The binder covers a largely nonpolar stretch of helices on its target, along with the edge of a neighbouring strand. The target is a phage protein of the HK97 gp10 family from Anaerovibrio, or possibly one domain of it.

Target sequence: MAKQKFLDNTTLKLISEKVSEKTKEALKESAELLVNEAKSRCPVDSGRLRDSIHAVKRKGGVKYQVVADAKDDQGRYYGRIVEYSPKINRPFMYPAMDSLREQIKDKLINAVRDGLKR

Starting binder, a 70-residue minibinder: MSRRRRAEREIERLAEEAERRLEAIAEEAGGDPEAVERAIERQLRGELGRILFPLAELIARVFLEVVFPP

All structures and binding outcomes here are computed, not measured. Each trial mutates the reference, the best binder so far, and is compared with it.

Can I order A to Q at position 15 without worrying about losing binding?

Result: Yes, predicted binding holds steady. Neither side chain at this first-helix position keeps contact with the target, which may be why the larger, polar glutamine is tolerated. The starting binder remains the reference.

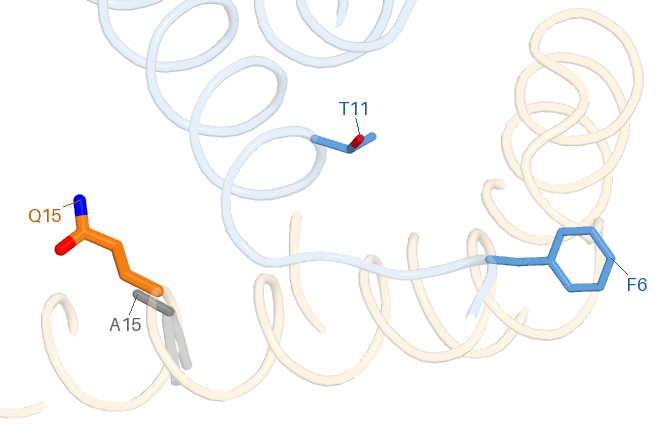
A to Q at position 15 near target F6 and T11, with the old side chain gray, the new one orange and target residues blue. In every panel, a dashed line is a polar contact in that particular model; the text counts only contacts that most of the models share.

Does I to D at position 11 reduce how well the binder holds on?

Result: Yes, the predicted hold is reduced, and the complex cannot be modelled reliably. Binder I11 has no lasting target contact to lose. Aspartate is charged and a poor helix former, so it may unsettle the binder's own fold.

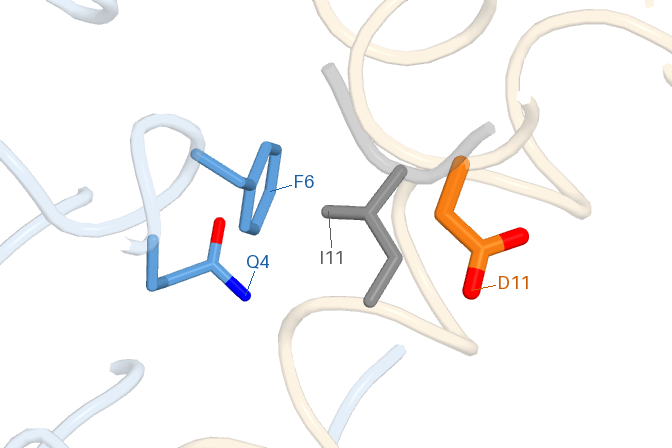
I to D at position 11, laid onto the reference pose, near target Q4 and F6.

Do I to Q at position 59, V to L at position 66 and F to K at position 68 render the binder less effective?

Result: Yes, it is predicted to be less effective, and its placement is uncertain. In the reference, binder I59 meets target L108, V66 meets target M93 and Y94, and F68 fills a pocket including target Y84, F92 and M93. Polar groups probably suit these oily surfaces poorly, though no single mutation can be blamed.

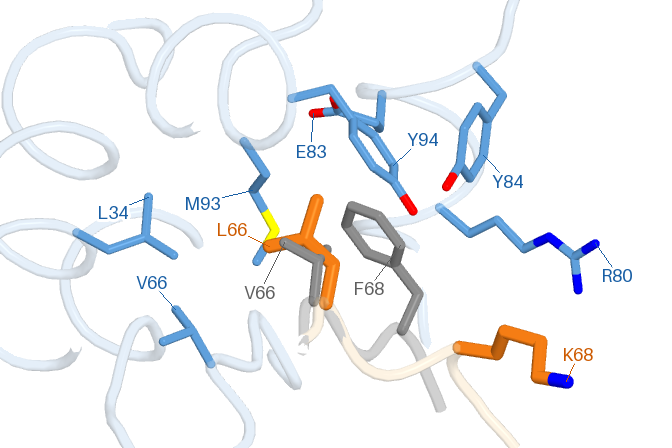
F to K at position 68 and V to L at position 66, with target R80, E83, Y84, M93 and Y94.

Statement: F to L at position 68 would impair recognition of the target. True?

Result: Not true; predicted recognition stays steady. Leucine loses target A68, Y84 and F92 but keeps G79, R80, E83 and M93, plus the backbone hydrogen bond to R80. A smaller hydrophobic side chain apparently suffices. The reference keeps phenylalanine.

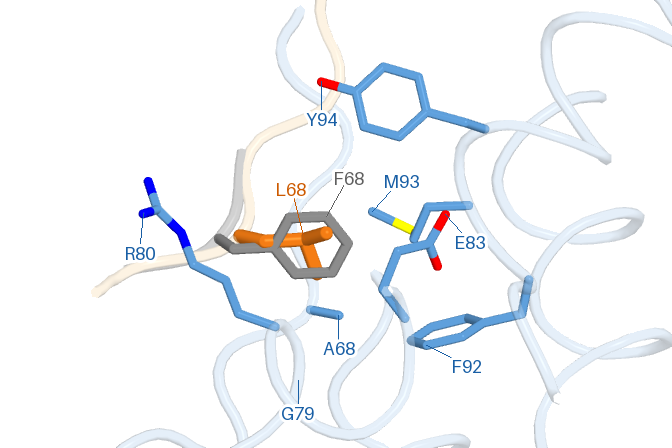
F to L at position 68, with target G79, R80, E83, F92 and M93.

Should I expect E to D at position 12, E to S at position 19 and L to F at position 64 to leave binding intact, or change it?

Result: Expect a change for the worse, with no dependable model of the complex. The glutamates make no steady target contact, whereas binder L64 nestles among target S30, A31, L34, Y64 and M97. A ring may crowd that pocket, or aspartate and serine may weaken the first helix.

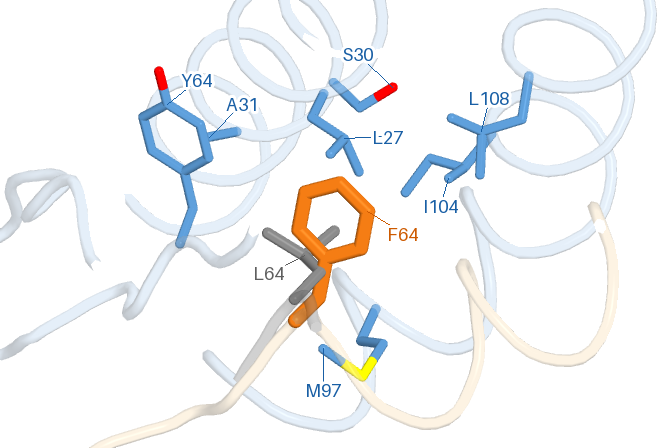
L to F at position 64, with target L27, S30, A31, Y64 and M97.

Does E to P at position 57 improve complementarity at the interface?

Result: No, predicted binding worsens, and no clear binding arrangement emerges. Binder E57 only grazes target K105. Proline cannot donate a backbone hydrogen bond, so the likelier cost is distortion of the second helix at this point.

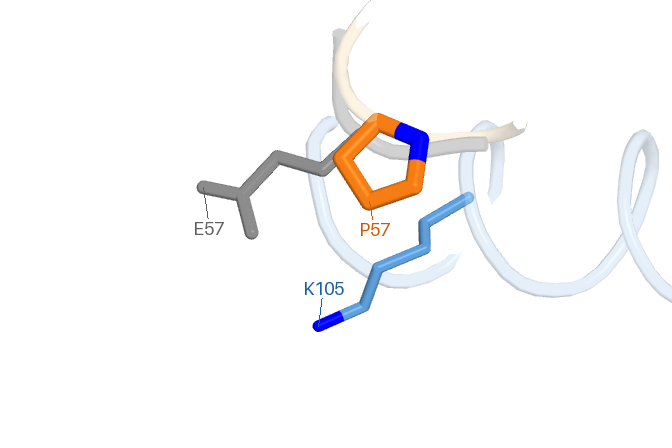
E to P at position 57, beside target K105.

Can I order E to R at position 12 without losing binding?

Result: Yes, binding is expected to hold steady. Neither residue engages the target consistently, so charge seems to matter little here. The reference is unchanged.

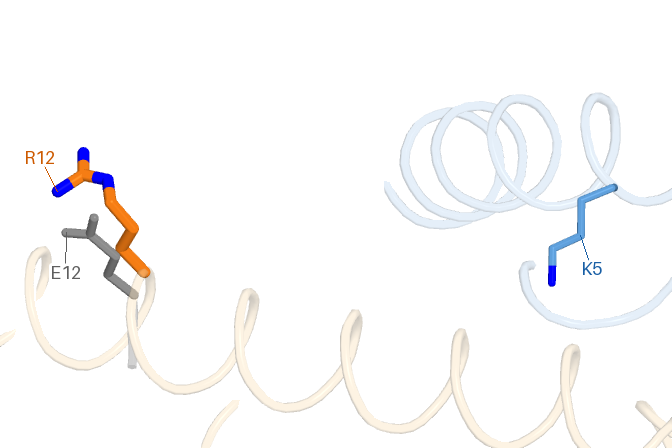
E to R at position 12, near target K5.

Does R to E at position 4 loosen the binder's hold?

Result: No, the modelled hold is about the same. Binder R4 lies near the like-charged target K63, while glutamate forms a salt bridge with target K59. The better charge match brings no clear gain, perhaps because exposed charges are screened by water, and it is not kept.

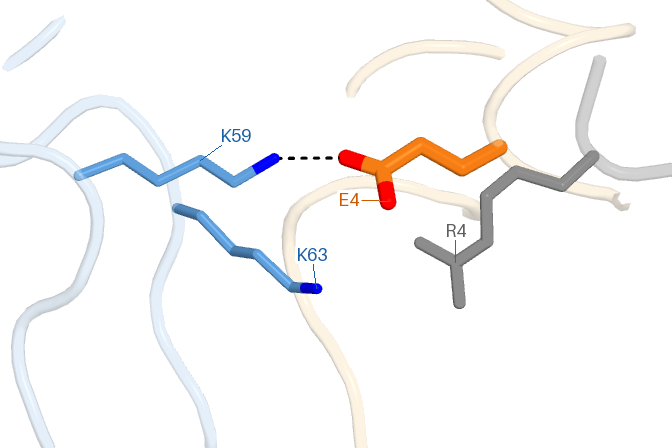
R to E at position 4, with the old binder laid onto the new pose, near target K59 and K63.

Does E to D at position 8 render the binder less effective?

Result: Yes, less effective in the prediction, which leaves its position on the target in doubt. Contacts do not explain this, since binder E8 has no steady ones. Aspartate's weaker preference for helices is a possible cause.

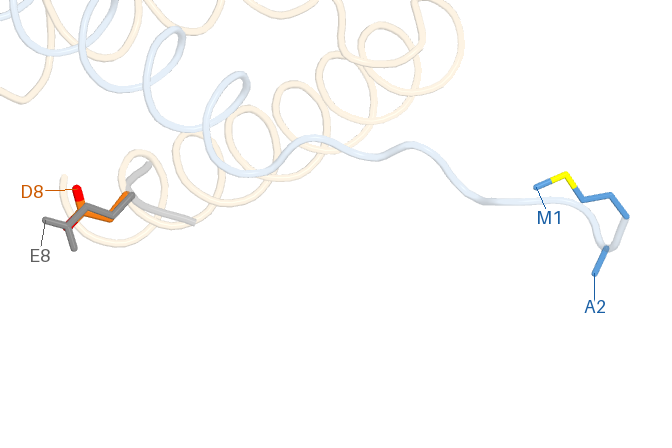
E to D at position 8, near target M1 and A2.

Statement: L to F at position 52, F to M at position 53 and F to G at position 68 would impair recognition. True?

Result: True, predicted recognition is impaired, and the binder finds no convincing placement. In the reference, binder L52 brushes target I109 and V112, and F53 rests on target I109. Glycine would empty the pocket that F68 fills, a plausible cause, although the other mutations may contribute.

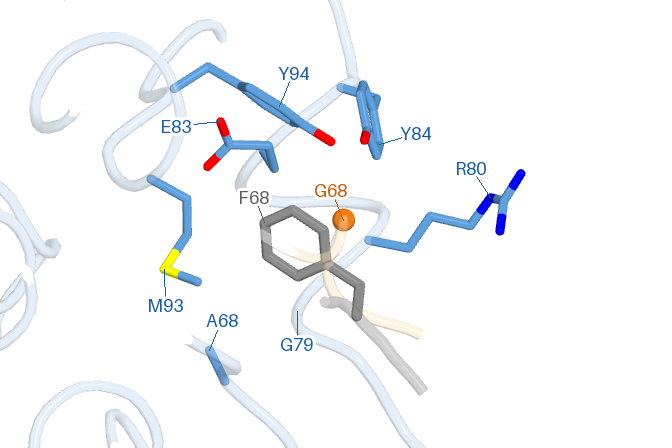
F to G at position 68, with target R80, E83, Y84, M93 and Y94.

Should I expect L to D at position 64 to leave binding intact, or change it?

Result: Expect a change for the worse, without a trustworthy bound structure. Binder L64 sits against target A31, L34 and M97. Aspartate would bring a charge into these nonpolar surroundings, which probably cannot make up for the water it sheds.

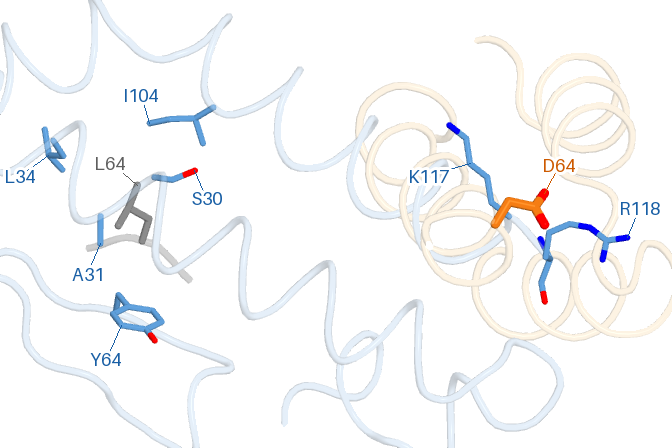
L to D at position 64, laid onto the reference pose, with target S30, A31, L34 and Y64.

Do A to L at position 56, E to R at position 65 and F to Y at position 68 improve complementarity?

Result: No, computed binding worsens, and the docking is uncertain. Binder A56 lies close against target L108 and I109, where leucine may not fit. Arginine would replace binder E65's salt bridge to target K63 with like charges, and tyrosine adds a hydroxyl to F68's pocket. Any of these could be responsible.

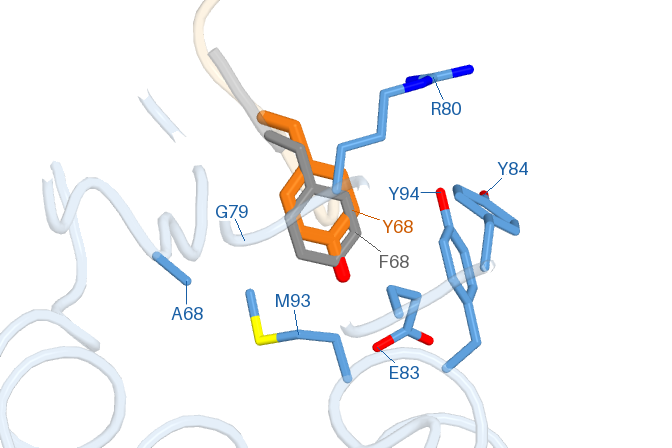
F to Y at position 68, with target R80, E83, Y84, M93 and Y94.

Can I order E to Q at position 12 without losing binding?

Result: Yes, predicted binding stays level, and the reference stands. Like glutamate and arginine, glutamine makes no sustained target contact here. Position 12 seems to accept long polar side chains whatever their charge.

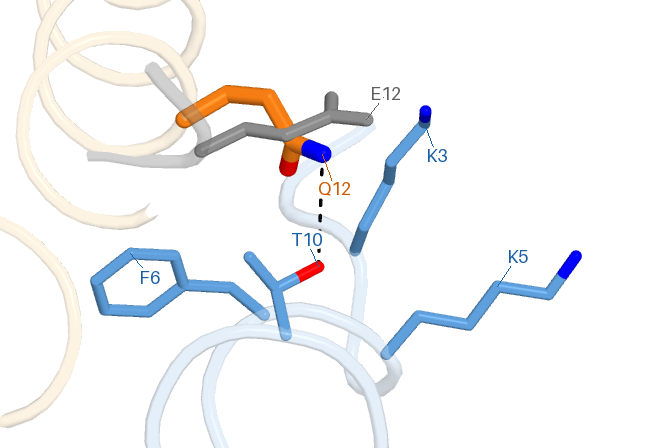
E to Q at position 12, near target K3, K5, F6 and T10.

Does F to Y at position 63 reduce the binder's hold?

Result: No, the predicted hold becomes firmer, and this variant becomes the reference. Tyrosine keeps phenylalanine's contact with target K63 and its backbone hydrogen bond to target Y64, while binder L64 loses its packing against that Y64. The contacts do not explain the gain, though a hydroxyl may suit a partly exposed site.

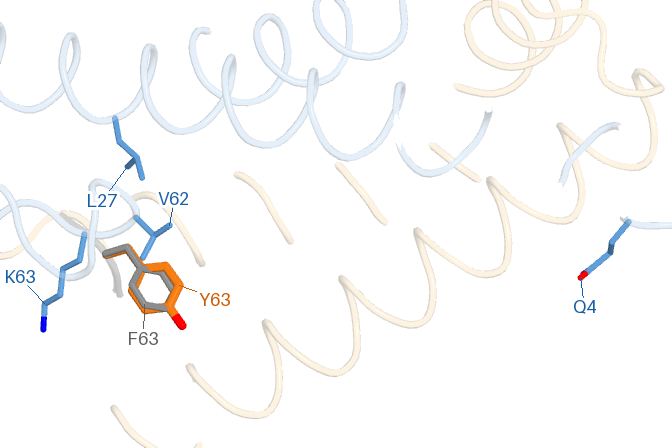
F to Y at position 63, with target L27, V62 and K63.

Does P to Q at position 70 render the binder less effective?

Result: No, it is predicted to be equally effective. The binder's terminal proline skims target Y77, whereas glutamine lies against target R80. A contact at this probably mobile end seems to add little, and the reference stays as it is.

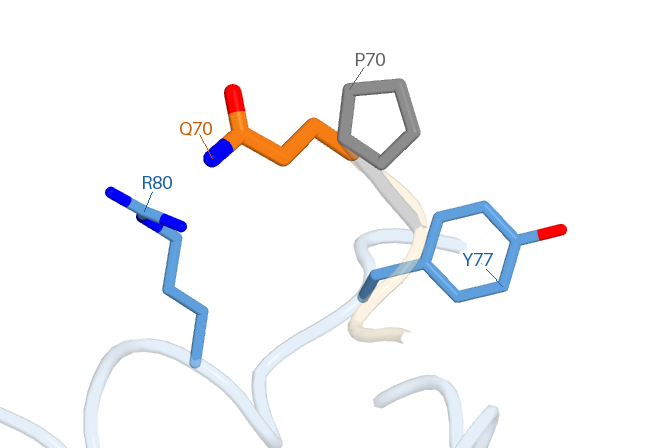
P to Q at position 70, with target Y77 and R80.

Statement: F to P at position 53 would impair recognition. True?

Result: Not true; predicted recognition improves, giving a new reference. Proline still touches target I109, and binder A56 gains a contact with target K105. The compact, rigid ring may let this part of the second helix settle more closely on the target.

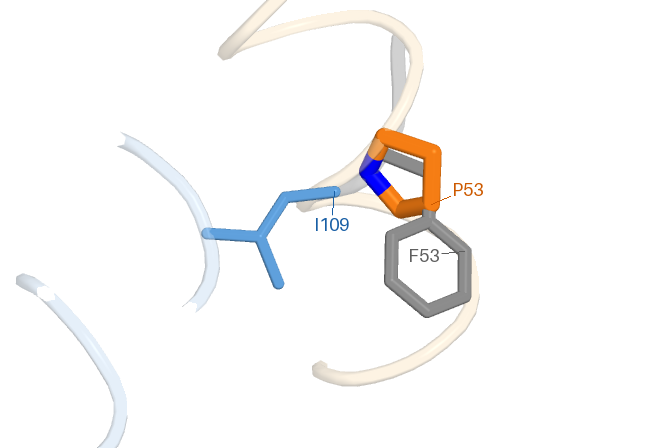
F to P at position 53, beside target I109.

Should I expect P to F at position 54 to leave binding intact, or change it?

Result: Expect a large change for the worse. Neither residue has steady target contact, yet binder L44 loses its contact with target R113. Proline probably maintains a backbone shape that positions the rest of the helix, so it stays.

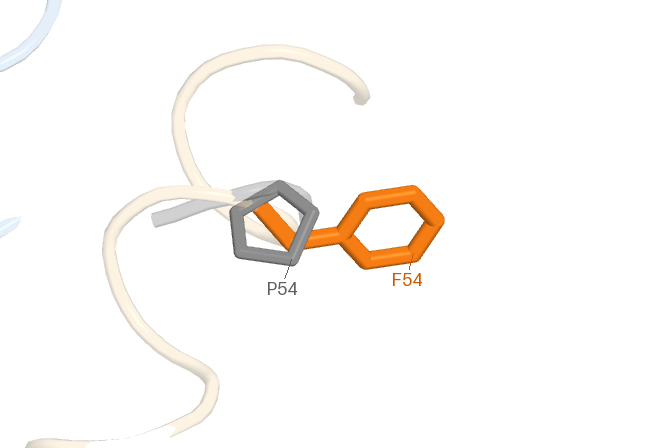
P to F at position 54, with no target residue close enough to be drawn.

Do L to V at position 52, I to M at position 59 and V to L at position 66 improve complementarity?

Result: No, predicted binding worsens. Binder V52 touches target I109 as well as V112, and binder M59 trades target L108 for T23. Binder L66 adds target V66 and M97, but binder L64 loses M97 and A56 loses target K105. The larger leucine may displace its neighbours, though its effect is not isolated.

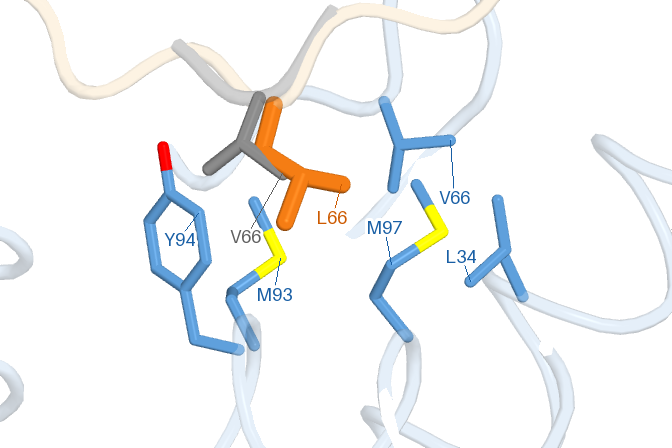
V to L at position 66, with target L34, V66, M93, Y94 and M97.

Can I order I to L at position 11, I to M at position 59 and P to Q at position 70 without losing binding?

Result: Yes, binding is predicted to improve, and all three are carried forward. Position 11 still has no steady target contact. Binder M59 keeps target L108 while reaching T23, and binder Q70 rests on target R80. Binder Y63 shifts from target K63 to L27 and V62, and binder F68 loses its backbone hydrogen bond to target R80.

Methionine's reach may help when the L108 contact survives, unlike in the previous trial. Glutamine alone made little difference earlier, but the gain cannot be assigned to one mutation.

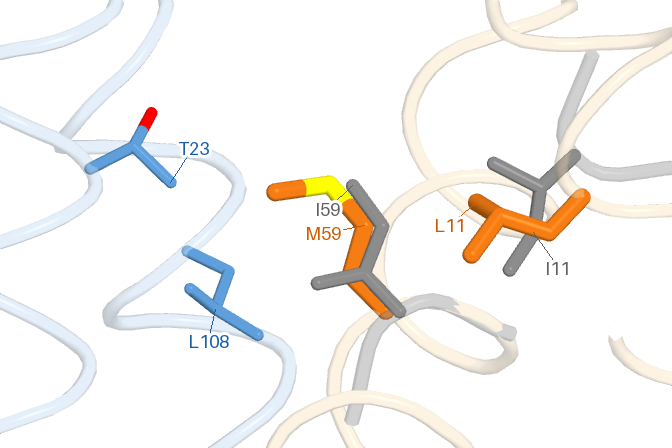
I to M at position 59 and I to L at position 11, with target T23 and L108.

This variant is the best overall, with a confidently modelled interface and far better predicted binding than the start. It carries L11, P53, M59, Y63 and Q70.

Final binder: MSRRRRAERELERLAEEAERRLEAIAEEAGGDPEAVERAIERQLRGELGRILPPLAELMARVYLEVVFPQ

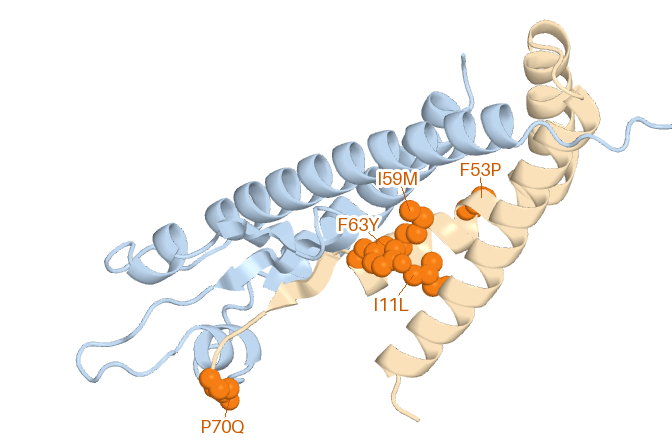
The final complex, with the target pale blue, the binder pale orange and side chains that differ from the start as orange spheres.

What does this target want from a binder? The predictions favor a short binder strand that pairs with target Y64, V66 and A68 through backbone hydrogen bonds, with E65 facing target K63. Hydrophobic side chains fill the adjoining pockets: leucine at binder position 64, valine at 66, and phenylalanine or leucine at 68.

Along the second helix, they favor nonpolar residues at binder positions 40, 44 and 52, with compact P53 and A56, against the target helix running from K105 to L116. They also favor proline at 54, tyrosine at 63 and, in the final combination, methionine at 59.

The predictions argue against a charge at binder position 64, proline at 57, phenylalanine at 54, and aspartate at 8 or 11, even though several of these sites make little or no target contact. Extra bulk at 56, 64 or 66, and lysine, glycine or tyrosine at 68, are suspect, but appear only in combinations.